The target is a carboxymuconolactone decarboxylase family protein from the DPANN group.

Target sequence, possibly a single domain of the protein: MAELFDKDYMKASAKFKEASKEQVEAFKKYKETLTKGPFDKKTSELLMLAAGIAIQCDYCIDSHSKKAKAAGATSEELAFVVHLAAEVKHGATVSYGLKALQE

Starting nanobody, numbered sequentially along the chain: QVQLVESGGGLVQPGGSLRLSCAASGFDFELYVMNWYRQVPGQGLEWVTSITLSGRAAYADSVKGRFTVSRDNPKSTVSLQMNSLKPEDTGVYYCMAFDFDDFDDDHWGQGTQVTVSS

All structures and binding effects here were computed, and experiments would be needed to confirm them.

The first mutant put isoleucine in place of Phe100 in the nanobody's CDR3 and was predicted to impair binding severely. The phenyl ring had rested against the target's Phe5, Tyr59 and Cys60, bridging the N-terminal loop and a helix. The mutant could not be placed reliably on the target, so its contacts were unknown. A shorter, branched side chain probably could not fill the space of a flat ring. The starting design remained the baseline.

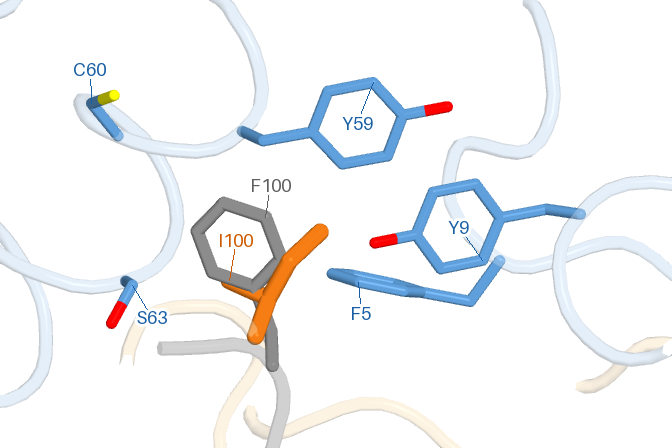
Isoleucine in place of Phe100 near target Phe5, Tyr59 and Cys60, with the old side chain gray, the new one orange and the target's residues blue. The close-ups each come from a single predicted structure, whose polar contacts are dashed; the text goes by what most predictions agree on, which may be fewer bonds.

Glutamine in place of Glu30 in CDR1, together with serine in place of Ala58 in CDR2, was expected to hurt binding. Residue 30 only grazed the target's Lys66 and Ala70 in either form. Ala58 had lain against target Glu3 and Asp6, whereas serine kept Glu3, left Asp6 and hydrogen-bonded to the backbone of target Phe5. The nanobody's Ser50 lost its own bond to that backbone, and its Phe98 lost touch with target Tyr9. This mutant alone could not show which replacement was responsible, and neither was kept.

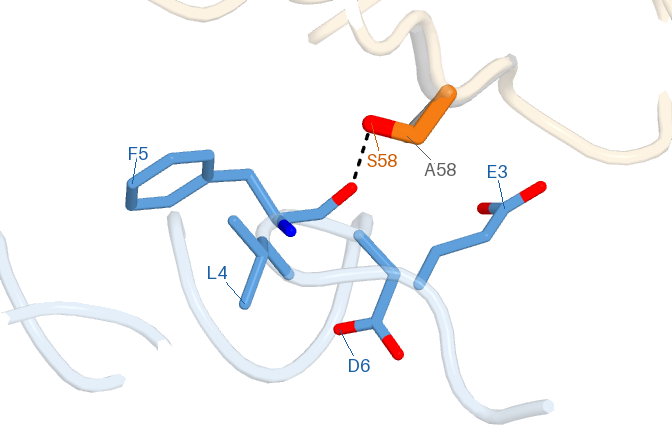
Serine in place of Ala58, with target Glu3, Leu4, Phe5 and Asp6.

Pairing glutamine in place of Glu30 with glutamate in place of Asp101 in CDR3 was predicted to improve binding. Gln30 stayed at the margin, just brushing target Ala70. Asp101 had made a hydrogen bond to target Ser63 and a salt bridge with Lys67. Glutamate, longer by a methylene, gave these up to lie against target His64 and hydrogen-bond to it, while its backbone still bonded to target Lys31. The neighboring Phe100 also gained contact with target Ser63. The extra reach may have mattered, although the gain could be credited only to the pair. Both replacements entered the baseline.

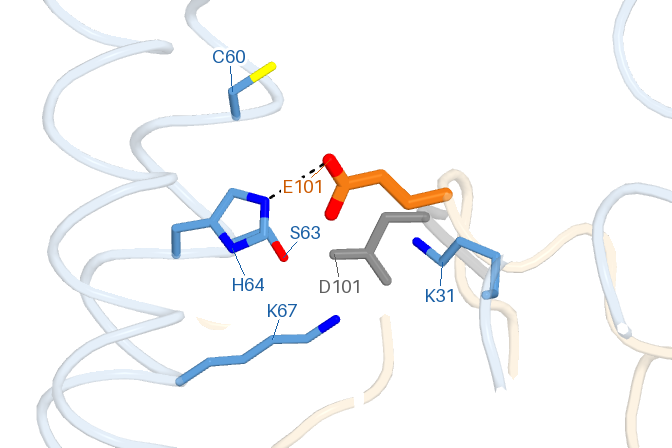
Glutamate in place of Asp101, with target Lys31, Ser63, His64 and Lys67.

On its own, serine in place of Ala58 was predicted to impair binding. It again lost target Asp6 and bonded to the backbone of target Phe5, while Ser50 lost its bond there and Phe98 parted from target Tyr9. The new hydroxyl seemed to compete for a backbone partner that was already satisfied, disturbing the nearby packing for no net gain. Alanine stayed.

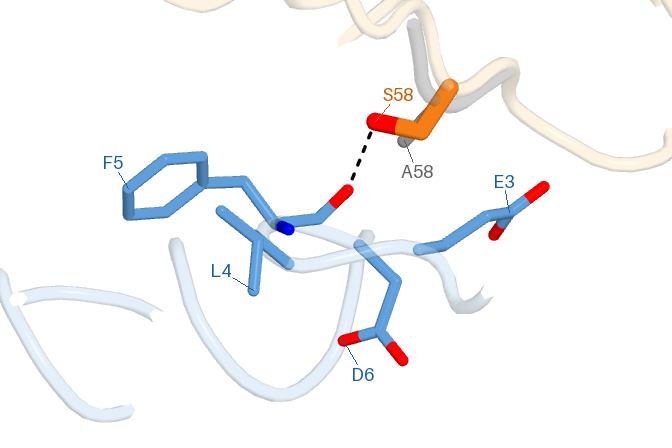
Serine in place of Ala58 as a single replacement, with target Glu3, Phe5 and Asp6.

Binding was expected to suffer with threonine in place of Arg56 in CDR2. Arginine had lain along target Leu4, hydrogen-bonded to the backbone of Ala2 and formed a salt bridge with Asp58. Threonine, short and neutral, barely reached target Met1 and Ala2. Elsewhere, Ser50 gained packing against target Phe5 and Leu53 lost target Lys67. Arginine's length and charge probably let it hold the target's loop and helix at once, and it was retained.

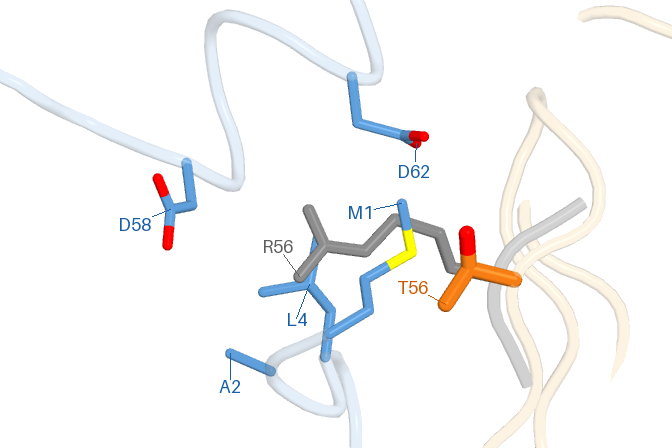
Threonine in place of Arg56, with target Met1, Ala2, Leu4 and Asp58.

Leucine in place of Phe100 was predicted to impair binding greatly. In the baseline, the ring touched target Phe5, Tyr59, Cys60 and Ser63, but the mutant yielded no dependable arrangement of the complex. Leucine branches farther from the backbone than isoleucine, yet the outcome was the same, suggesting that hydrophobicity without the ring's shape was insufficient. The baseline was unchanged.

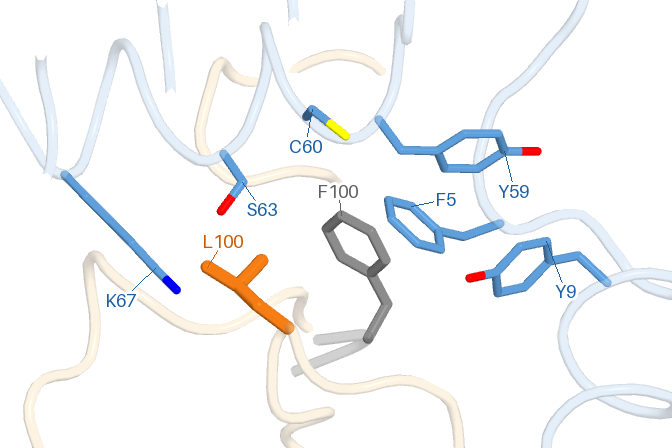
Leucine in place of Phe100, laid onto the baseline's pose beside target Phe5, Tyr59, Cys60 and Ser63.

A mutant with histidine in place of Leu53 in CDR2 and glycine in place of Asp106 in CDR3 was expected to hurt binding badly. Leu53 had nestled against target Ser63, Lys66 and Lys67, with its backbone bonded to Asp62, and Asp106 had formed a salt bridge with target Lys17. The mutant's position on the target was too uncertain to read. A polar ring might have fitted poorly against the lysines' hydrocarbon stems, and glycine removed a charge while adding flexibility, but the two effects could not be separated. Both replacements were dropped.

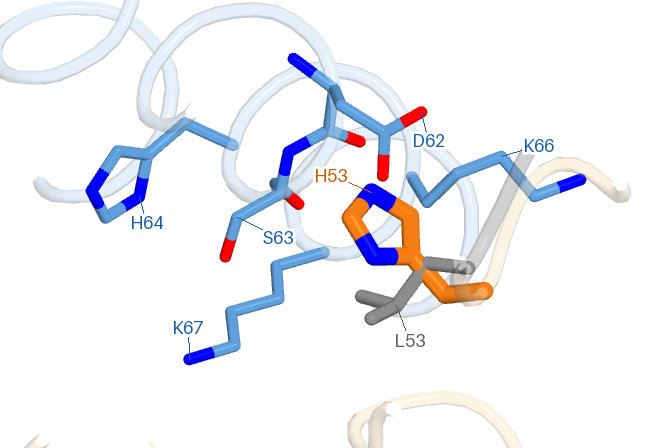
Histidine in place of Leu53, laid onto the baseline's pose beside target Asp62, Ser63, Lys66 and Lys67.

With tyrosine in place of Phe100, the prediction was for strongly impaired binding. The ring still met target Phe5, Tyr59 and Ser63, and packing against Cys60 gave way to hydrogen bonds with the backbone of Tyr59 and Cys60. The nanobody's Leu53 lost target Lys67. The added bonds evidently did not compensate, perhaps because burying a hydroxyl crowded the site and cost it its water partners. Taken with isoleucine and leucine, this suggested a space closely fitted to phenylalanine, which stayed.

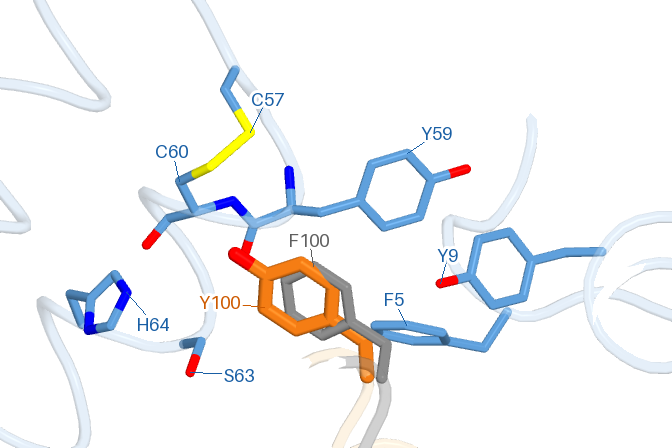
Tyrosine in place of Phe100, with target Phe5, Tyr59, Cys60 and Ser63.

Restoring aspartate in place of Glu101 was expected to hurt. The shorter side chain left target His64 and recovered its hydrogen bond to Ser63 and salt bridge with Lys67, with the backbone bond to target Lys31 intact. Since Gln30 was present in both designs, this comparison isolated a benefit from Glu101, which was kept. With the charge identical, reaching His64 appeared to be worth more than the shorter acid's contacts.

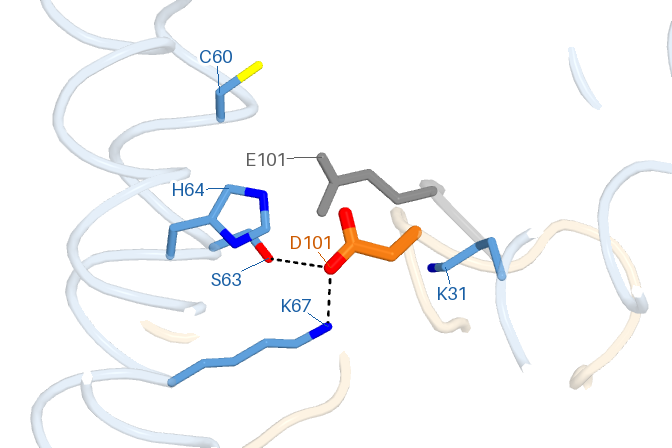
Aspartate in place of Glu101, with target Lys31, Ser63, His64 and Lys67.

Isoleucine in place of Leu31 in CDR1 was predicted to impair binding. Both isomers leaned on target Lys67 and no other contact changed, so the contacts did not explain the loss. The baseline kept leucine.

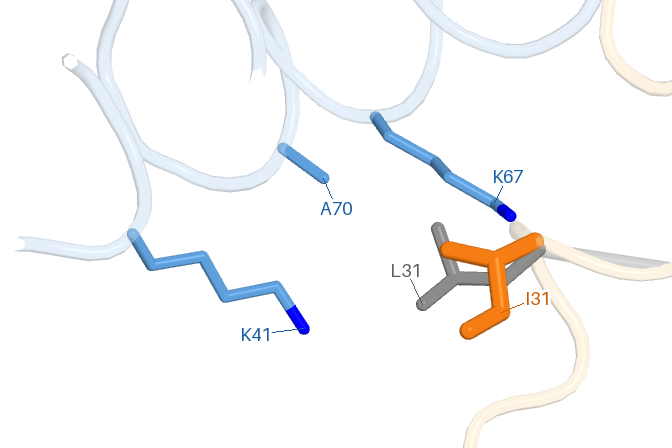
Isoleucine in place of Leu31, with target Lys67 and Ala70.

Tyrosine in place of Phe103 in CDR3 was expected to help binding. The ring stayed among the target's helical residues Phe16, Lys17, Val24 and Phe27, and a hydrogen bond appeared between the nanobody's backbone at this position and Lys17. That bond did not involve the new hydroxyl, so the gain may have come from a subtle shift in how the loop sat. This site accommodated a hydroxyl far better than the one around Phe100, and the mutant became the baseline.

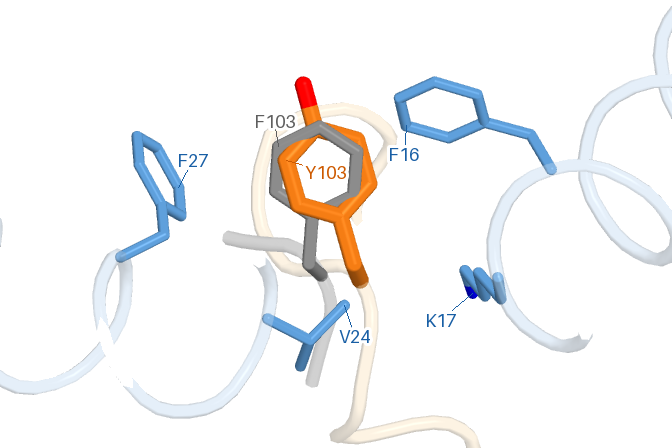
Tyrosine in place of Phe103, with target Phe16, Lys17, Val24 and Phe27.

Putting alanine in place of Tyr103 was predicted to impair binding. The methyl group reached only target Val24, abandoning Phe16, Lys17 and Phe27. More distant contacts also went: Leu53's backbone bond to target Asp62, Ser54's contact with target Lys66 and Asp99's salt bridge with target Lys67. A large ring here seemed both to cover a hydrophobic patch and to steady the wider interface. Tyrosine was retained.

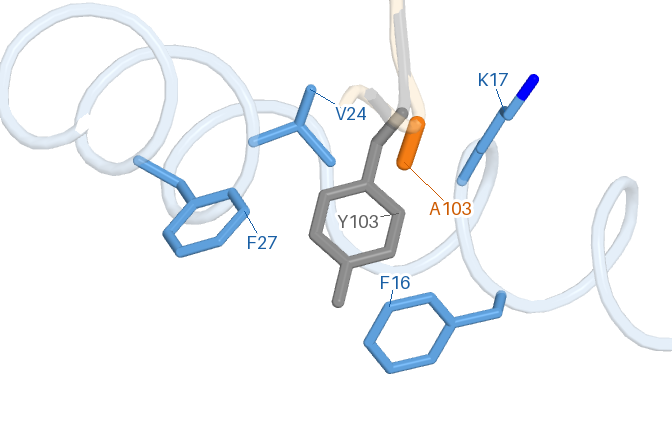
Alanine in place of Tyr103, with target Phe16, Lys17, Val24 and Phe27.

Isoleucine in place of Asn35 in CDR1 was predicted to improve binding. Asparagine had scarcely reached target Met10, whereas isoleucine packed against it. Ser50 also gained packing against target Phe5, although the framework's Trp47 lost target Met10 and Ala58 lost target Asp6. A nonpolar side chain was plausibly a better partner for methionine than a polar amide. Ile35 joined the baseline.

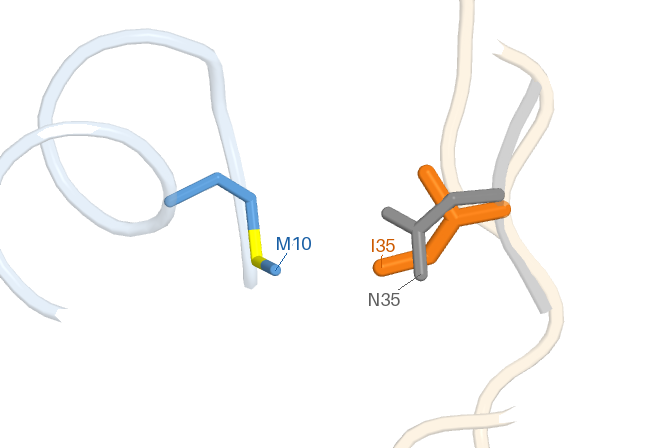
Isoleucine in place of Asn35, with target Met10.

Threonine in place of Ser50 and histidine in place of Thr52, both in CDR2, were together expected to hurt binding severely. Thr50 preserved serine's packing and hydrogen bond at target Phe5. His52 still touched target Leu4 and Phe5 and bonded to the backbone of Leu4, but lost threonine's packing and hydrogen bond with Asp62. The adjacent Leu53 and Ser54 lost their bonds to target Asp62 too, and Leu53 slipped off target Lys67. New contacts from Leu31 to target Lys66 and from Glu101 to target Lys31 apparently could not offset this. The lost Asp62 network was a likely cause, though blame could not be divided between the replacements, and neither was adopted.

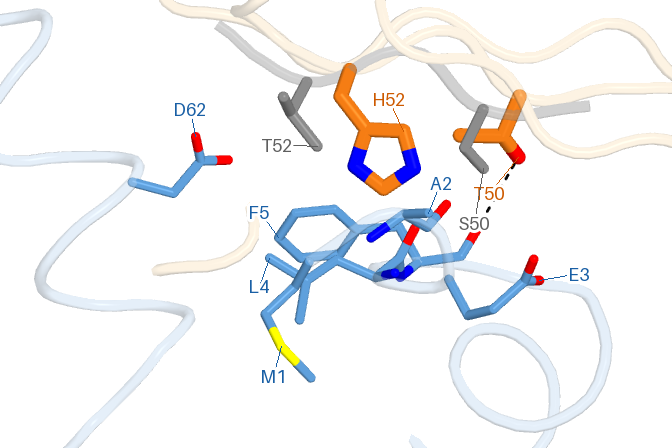
Threonine in place of Ser50 and histidine in place of Thr52, with target Leu4, Phe5 and Asp62.

A large predicted impairment of binding came with glutamate in place of Phe98 in CDR3. The ring had sat against target Phe5, Tyr9 and Met10, and glutamate traded all of this for a salt bridge with target Lys17. Trp47 and Ala58 regained target Met10 and Asp6, respectively, while Leu53 lost its backbone bond to target Asp62. An ion pair was probably poor compensation for uncovering a hydrophobic cluster, and Phe98 stayed.

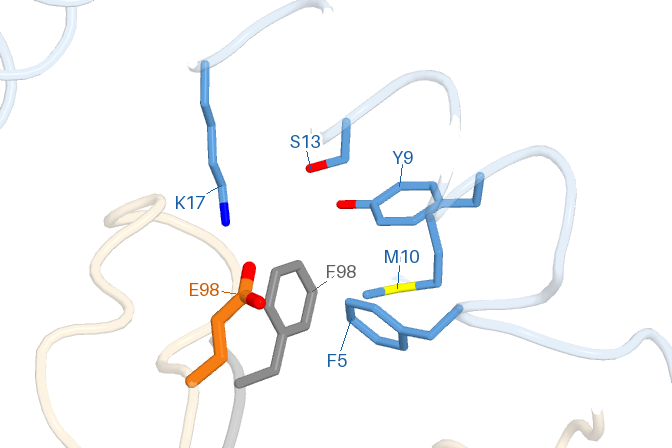
Glutamate in place of Phe98, with target Phe5, Tyr9, Met10 and Lys17.

Histidine in place of Thr52, now alone, was predicted to impair binding sharply. It lay against target Phe5 and Tyr59, giving up Leu4 and Asp62, while Leu53 lost its hold on target Asp62, Ser63 and Lys67. CDR3 gained contacts, from Glu101 to target Lys31 and Ser63 and from Asp102 to target Lys28, without rescuing the mutant. Histidine was thus sufficient for a large loss without Thr50, probably because its bulk displaced CDR2 from the helix. The baseline stood.

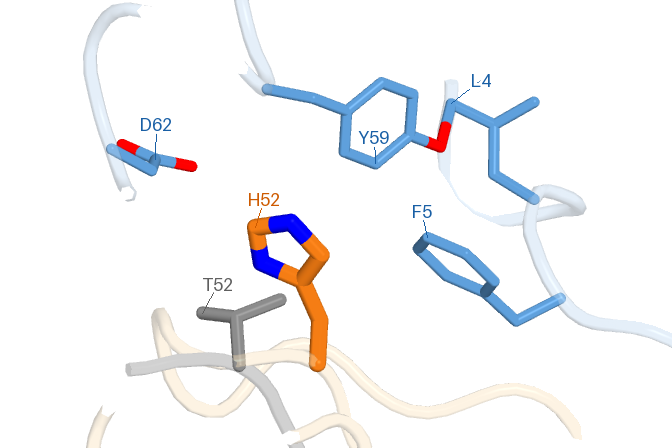
Histidine in place of Thr52, with target Leu4, Phe5, Tyr59 and Asp62.

The best design carried glutamine in place of Glu30, isoleucine in place of Asn35, glutamate in place of Asp101 and tyrosine in place of Phe103. It was predicted to bind far better than the starting nanobody, with a confidently modelled interface.

Final sequence: QVQLVESGGGLVQPGGSLRLSCAASGFDFQLYVMIWYRQVPGQGLEWVTSITLSGRAAYADSVKGRFTVSRDNPKSTVSLQMNSLKPEDTGVYYCMAFDFEDYDDDHWGQGTQVTVSS

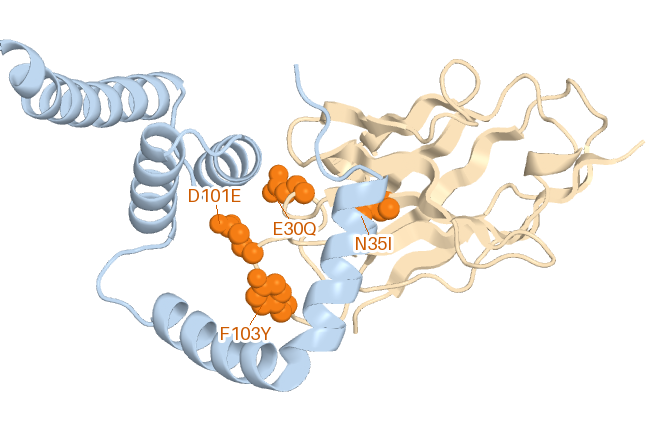
The whole final complex, with the target pale blue, the nanobody pale orange and the side chains that differ from the start as orange spheres.

Overall, the predictions favored aromatic CDR3 side chains matched to the target's hydrophobic patches: Phe98 against Phe5, Tyr9 and Met10, Phe100 against Phe5, Tyr59 and Cys60, and Tyr103 among Phe16, Lys17, Val24 and Phe27. They also favored nonpolar Ile35 beside target Met10 and the longer acid, Glu101, reaching target His64. In CDR2, the preferred arrangement had small Thr52, Ser54 and the Leu53 backbone bonded to target Asp62, long, positive Arg56 paired with target Asp58, and alanine at position 58. Leucine was preferred to isoleucine at position 31, while the peripheral Gln30 had no demonstrated benefit of its own.

The predictions argued against aliphatic side chains or an added hydroxyl at nanobody position 100, an acid at 98, a bulky ring at 52, a hydroxyl at 58 and shortening at 56, 101 or 103. A new hydrogen bond or salt bridge was not enough to make a replacement favorable when it displaced ring packing or an established bond.